Side-chain replacements in a nanobody against an Alphaproteobacteria toxin

The target was a toxin from Alphaproteobacteria, possibly a single domain of it: MPAPEKQRYRLTPKALGDLEEIWRYSAETWSSDQADIYIDELSHLFETIAVSPDMARERTEFTPPVRIHPHRSHLIVYTMERDEVIILRLLGGAQNWQAILSALD

The starting binder was a 119-residue nanobody: QVQLVESGGGLVQAGGSLRLSCTASGRTLSVRYMAWFRQAPGKEREFLATVRWSSGSTYYMDSVKGRFTISRDKGKNTVYLQMDSLKPEDTAVYYCTAGFGMYSSNRYWGQGTQVTVSS

The site comprised a target strand (Tyr9 to Leu11), a helix bearing Leu16, Leu19, Glu20 and Trp23, and a helical stretch bearing Asp36, Asp40, Ser43, Phe46 and Glu47. The binder's CDR3 paired with the strand through backbone hydrogen bonds and placed Phe100 among hydrophobic residues from all three elements. CDR1 lay against the helix and reached the two aspartates, while CDR2 touched Asp40. Both chains are numbered sequentially, without an antibody numbering scheme.

All structures and binding outcomes here were computed, and none was measured. Each variant was made from the running best, initially the starting design, and compared with it.

1. S54R/S104R/S105L seemed to diminish predicted affinity greatly. In the binder, Ser54 had hydrogen-bonded to target Asp40, Ser104 had rested on Tyr9, and Ser105 had bonded to Glu84 and the Tyr9 backbone. Leucine has no hydroxyl to offer Glu84, and all three replacements added bulk. The variant could not be placed reliably, however, and the blame could not be divided. It was dropped.

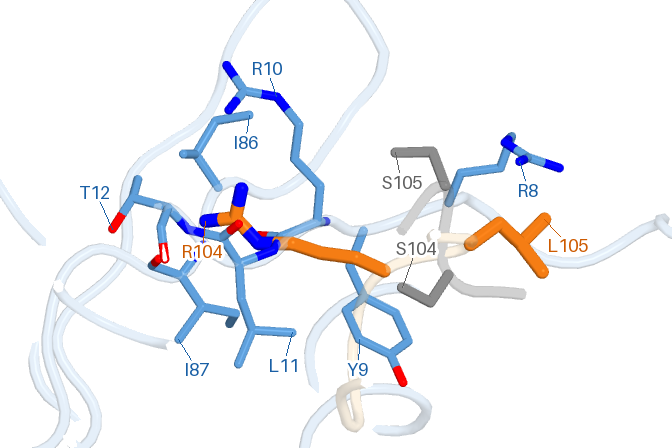
S104R/S105L laid onto the earlier pose near target Tyr9, Arg10 and Leu11, with old side chains gray, new ones orange and target residues blue. These views use one predicted model apiece and draw its polar contacts as dashes; the text follows the consensus of the predictions, so the two can differ.

2. The Y103R variant was predicted to bind worse than the running best and was set aside. Binder Tyr103 in CDR3 had paired with the backbone of target Tyr9 and lain against Glu47. Arginine might have complemented that glutamate, but no dependable pose emerged. A nearby opposite charge was apparently not enough, perhaps because the position favored a more hydrophobic side chain.

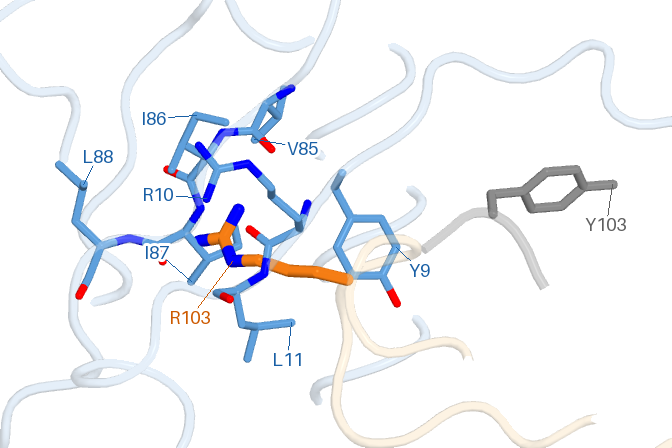
Y103R laid onto the earlier pose, with target Tyr9, Arg10 and Leu11.

3. With S54G, predicted binding stayed put. The binder's CDR2 lost its hydroxyl bond to target Asp40, but the backbones of Gly54 and Ser55 bonded to that residue instead, and framework Lys74 gained a salt bridge to Asp33. Backbone amides can evidently stand in for a hydroxyl beside this carboxylate in the model. The running best kept Ser54.

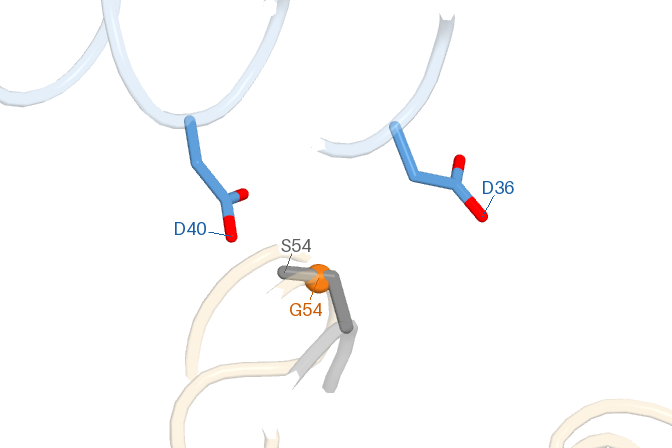
S54G beside target Asp36 and Asp40.

4. Carrying R52S/F100I/S104L, the binder formed a predicted interaction far weaker than that of the running best. Its Arg52 in CDR2 had only grazed the target, whereas Phe100 had filled the pocket lined by target Tyr9, Leu11, Leu19, Ile39 and Phe46. Ser104 had sat against Tyr9. With three replacements and no trustworthy pose, the cause remained open, and none was kept.

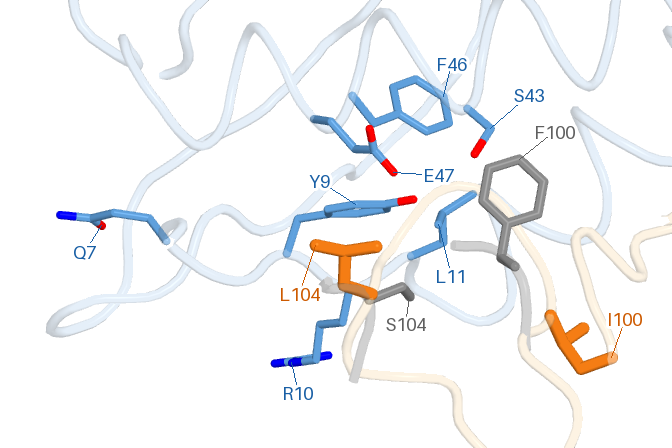
F100I/S104L laid onto the earlier pose, with target Tyr9, Leu11, Ser43 and Phe46.

5. S104L alone seemed to lower predicted affinity and was discarded. The new contacts were uncertain, but binder Ser104 lay against target Tyr9, between two residues that paired with its backbone. A branched leucine may have crowded that close approach. This replacement could therefore have contributed to the loss in variant 4.

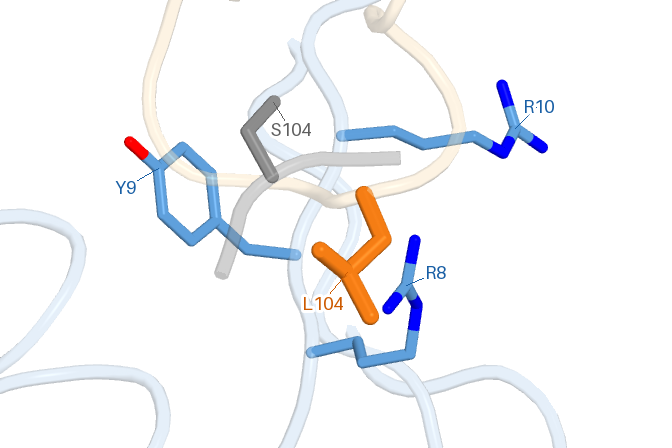
S104L laid onto the earlier pose, with target Arg8, Tyr9 and Arg10.

6. The S54N/G101A/N106R variant was judged far worse in predicted binding. Binder Ser54 had bonded to target Asp40, Gly101 had skimmed Tyr9, Ser43 and Glu47, and Asn106 had touched Arg10 and bonded to the Leu11 backbone. A new arginine beside target Arg10 might be repelled, and alanine restricts a loop more than glycine does. The pose was too uncertain to test either idea, and the running best stood.

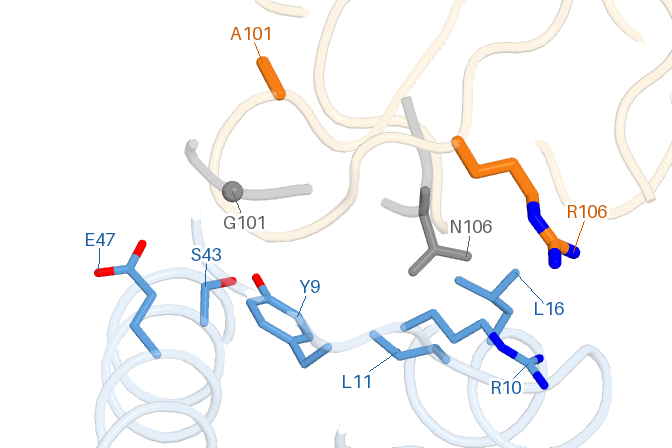
G101A/N106R, with target Tyr9, Arg10, Leu11 and Glu47.

7. With L29Y/F100L/N106R, predicted binding went down. Binder Leu29 in CDR1 had leaned on target Glu20 and Trp23, Phe100 had occupied the pocket, and Asn106 had held the strand at Leu11. No reliable arrangement was found, so the variant was dropped without a clear cause. N106R had now appeared in two weaker variants, though never alone.

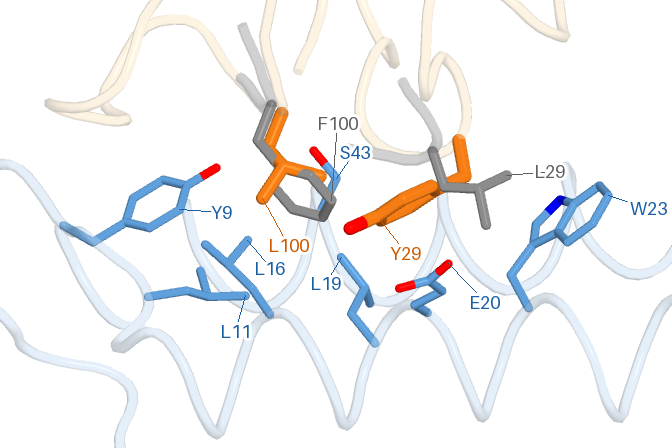
L29Y/F100L, with target Leu11, Leu19, Glu20 and Trp23.

8. Carrying M102Q, the binder was predicted to interact far more weakly than the running best, and it was not retained. Its Met102 in CDR3 had touched only target Pro2, a modest contact that did not explain so large a loss. The variant's pose was unresolved. Possibly a hydrophobic side chain here supported the loop in a way that a polar amide could not.

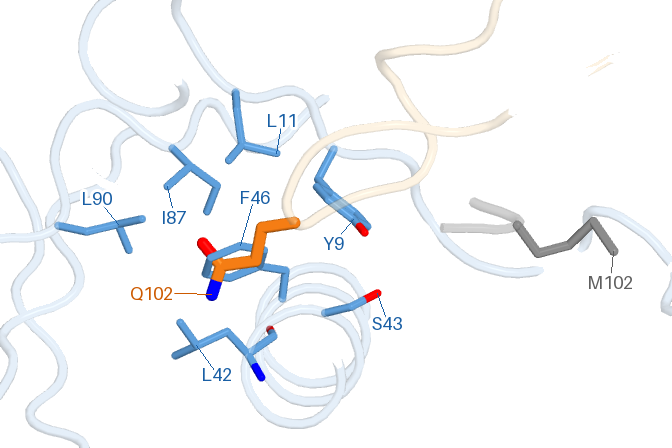
M102Q laid onto the earlier pose, with target Tyr9, Ser43 and Phe46.

9. F100H seemed to diminish predicted affinity, so the binder kept Phe100. Its ring had reached target Leu11, Leu19, Ile39 and Phe46. Histidine is similar in shape, but would carry polar nitrogens deep into that oily pocket, where they might lack hydrogen-bond partners. This remained an inference, since the variant had no convincing pose.

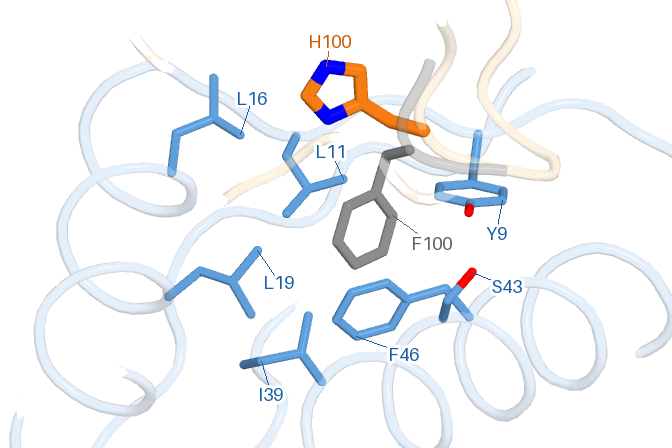
F100H laid onto the earlier pose, with target Leu11, Leu19, Ile39 and Phe46.

10. The S30W variant was predicted to bind better and became the running best. Binder Ser30 in CDR1 had hardly reached target Leu16, whereas tryptophan covered Leu16, Leu19 and Glu20. Burying this largely hydrophobic helix face probably accounted for the gain, which came even though binder Phe100 lost touch with Leu11.

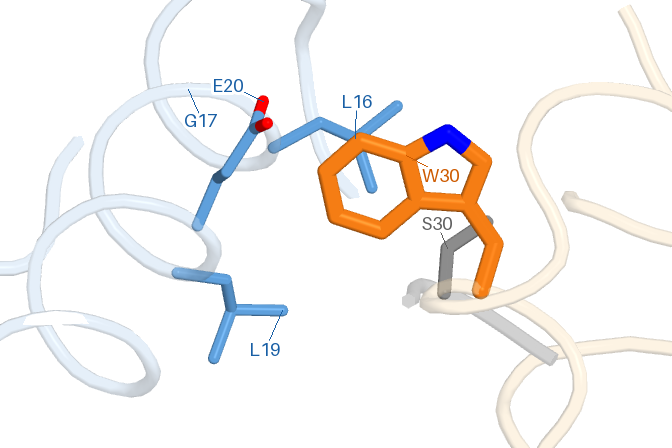
S30W beside target Leu16, Leu19 and Glu20.

11. With R52H/F100V/Y103M, predicted binding went up, and all three were carried forward. Binder Arg52, which by then formed a salt bridge with target Glu47, gave way to a histidine bonded to Asp40. Val100 surrendered most of the pocket but still touched Tyr9 and kept the backbone bond to Ser43. Met103 paired with the backbones of both Arg8 and Tyr9 and lay against Glu47 and Val51. Binder Ser104 also gained a bond to the Tyr9 backbone. Fuller strand pairing may have outweighed the lost pocket contacts, although no replacement could be credited alone.

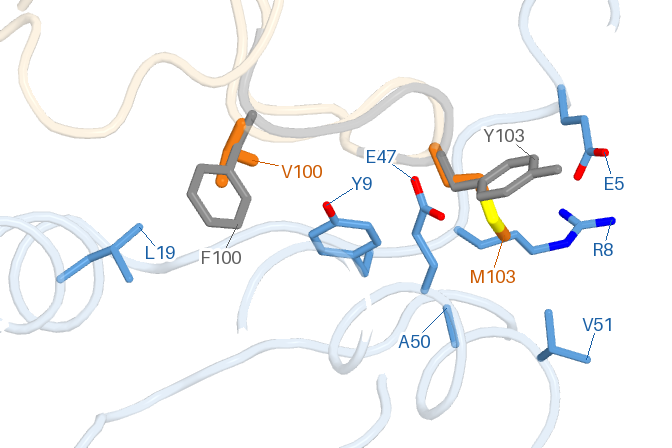
F100V/Y103M, with target Arg8, Tyr9, Leu19, Glu47 and Val51.

12. Carrying M102I, the binder roughly matched the running best in predicted binding, so Met102 stayed. Methionine had been touching target Pro4. Isoleucine touched Pro2 and made a backbone bond to Glu47, while binder Ser104 lost its bond to Tyr9. Taken with M102Q, this suggested that hydrophobic character mattered more here than exact shape.

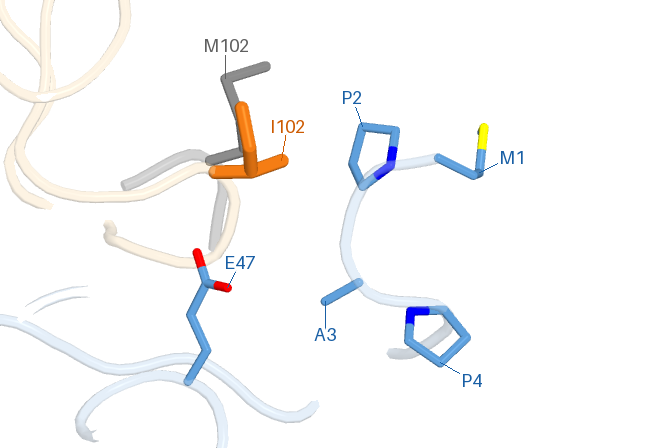
M102I, with target Pro2, Pro4 and Glu47.

13. S54R/V100W/N106Y seemed to cut predicted affinity sharply and was rejected. Binder Arg54 formed a salt bridge with target Asp40, and Trp100 filled the pocket and bonded to Tyr9. But the backbone bond from position 100 to Ser43 disappeared, and Tyr106 made no lasting contact where asparagine had held Leu11. The binder also shifted, losing the salt bridges from its Arg27 to Glu20 and its Arg32 to Asp36, although its Arg107 now reached Glu20. Attractive local contacts may have come at the expense of the overall fit.

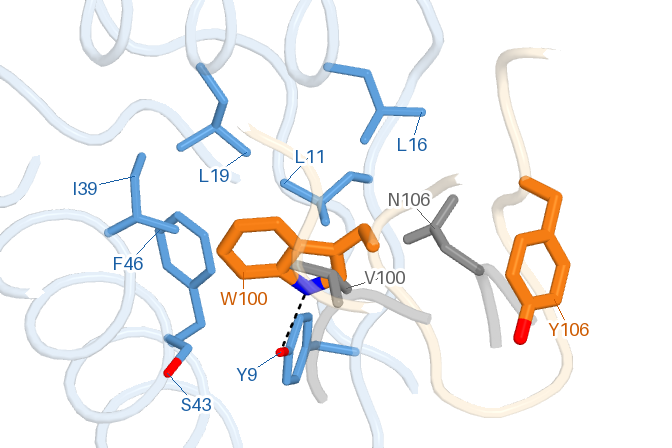
V100W/N106Y, with target Tyr9, Leu11, Leu19, Ile39 and Phe46.

14. The H52N/Y59H/S104A variant was judged about equivalent in predicted binding and was not adopted. Binder Asn52 only brushed target Asp40, and His59 in CDR2 gave up the tyrosine's contacts with Met1 and Pro2. Ala104 stayed against Tyr9 without the hydrogen bond, and Asn106 packed less on Leu11. These contacts appeared dispensable, and the tolerance of alanine fitted a size limit at position 104.

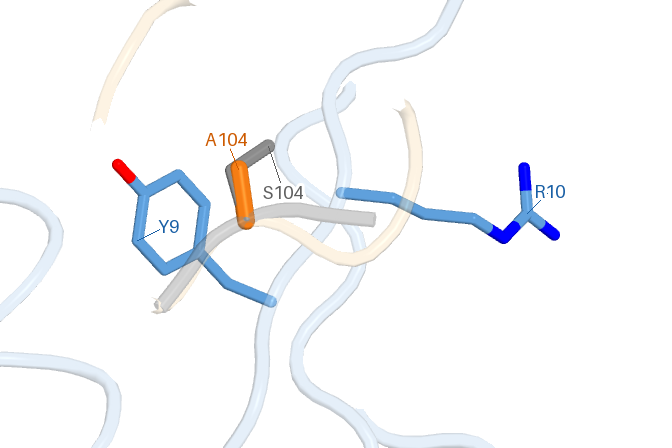
S104A beside target Tyr9 and Arg10.

15. With L29S/W30L/H52R, predicted binding rose, making this the running best. Binder Ser29 kept contact with target Trp23 but not Arg24, and Leu30 covered the same Leu16, Leu19 and Glu20 as tryptophan had. The restored Arg52 traded the bond to Asp40 for a hydrogen bond to His44 and a salt bridge to Glu47. Binder Ser54 now bonded to Asp40 through its backbone, and Val100 left Tyr9. Either a slimmer CDR1 or the new polar contacts could have helped.

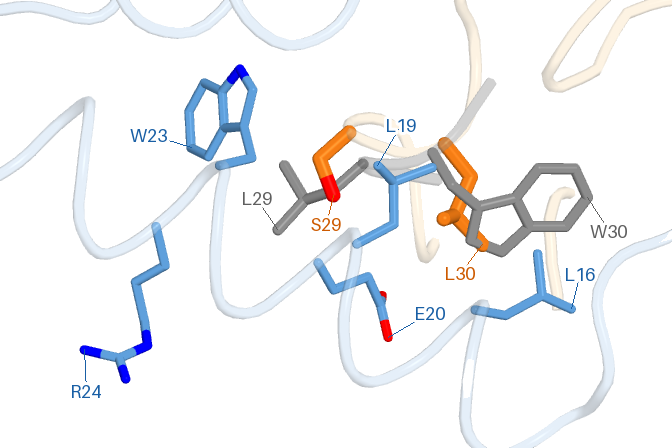
L29S/W30L, with target Leu16, Leu19, Glu20 and Trp23.

16. Carrying R32I/V100T/R107A, the binder formed a predicted interaction about equal to that of the running best, which was retained. Ile32 in CDR1 lost the salt bridges to target Asp36 and Asp40 but packed against Ile39, Asp40 and Ser43, while binder Arg52 picked up a bridge to Asp40. Thr100 exchanged contact with Leu19 and Phe46 for a hydrogen bond to Tyr9, keeping the Ser43 bond. Binder Arg107 had scarcely reached Gln7, so alanine forfeited little. Gains and losses may have cancelled.

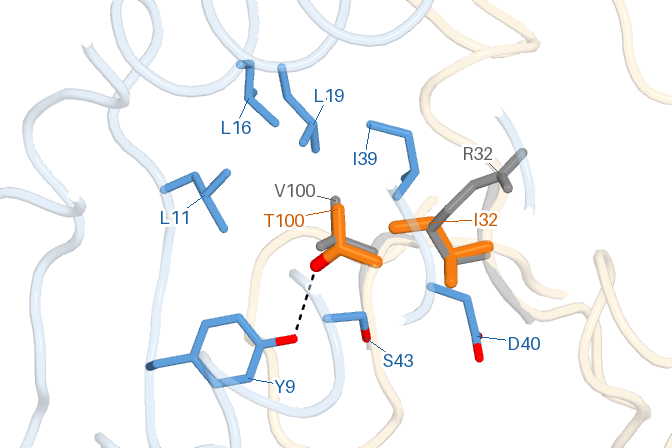
R32I/V100T, with target Tyr9, Leu19, Ile39, Asp40 and Ser43.

17. R52Q seemed to leave predicted affinity intact and was not carried forward. Binder Gln52 made no persistent contact, abandoning target His44 and Glu47, while Ser54 returned to a side-chain bond with Asp40. The arginine's contacts thus appeared to contribute little overall, perhaps because exposed polar groups are also well satisfied by water. That made H52R a less likely explanation for the gain in variant 15.

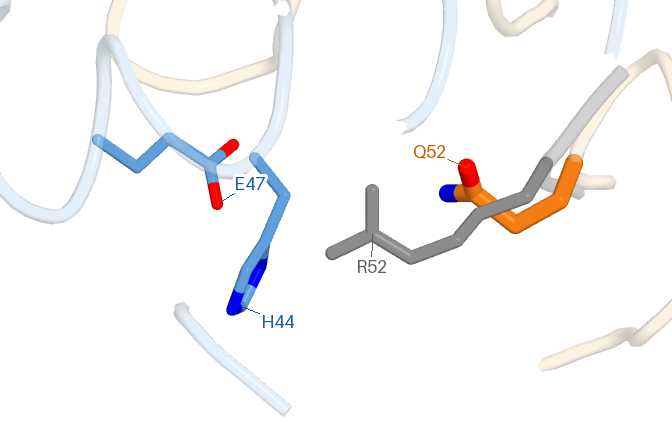
R52Q, with target His44 and Glu47.

The best design overall was variant 15, which differed from the start by L29S/S30L/F100V/Y103M. It had a confidently modelled interface and was predicted to bind far better than the starting nanobody: QVQLVESGGGLVQAGGSLRLSCTASGRTSLVRYMAWFRQAPGKEREFLATVRWSSGSTYYMDSVKGRFTISRDKGKNTVYLQMDSLKPEDTAVYYCTAGVGMMSSNRYWGQGTQVTVSS

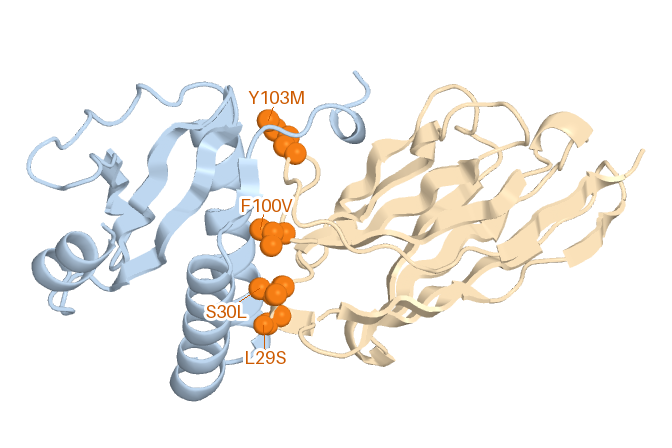
The final complex, with the target pale blue, the binder pale orange and the side chains that differ from the start as orange spheres.

Against this target, the predictions favored a CDR3 paired closely with target Arg8 to Leu11. Binder positions 103 to 106 carried that contact, with methionine at 103, a small serine or alanine at 104, Ser105 reaching Glu84, and Asn106 holding the Leu11 backbone. They favored a hydrophobic methionine or isoleucine at 102, and leucine or tryptophan at 30 to cover target Leu16 and Leu19. At 100, a compact valine or threonine that kept the backbone bond to Ser43 was sufficient in the combinations tried.

Binder Arg27, Arg32 and Lys74 complemented the acidic target residues Glu20, Asp33, Asp36 and Asp40, although Arg32 proved replaceable in one combination. Position 52 was tolerant, and 54 accepted serine or glycine. The clearest replacements to avoid were glutamine at 102, histidine at 100, arginine at 103 and leucine at 104, each predicted to weaken binding on its own. Larger side chains at 54, 105 and 106 were also suspect, but were only tried alongside other replacements.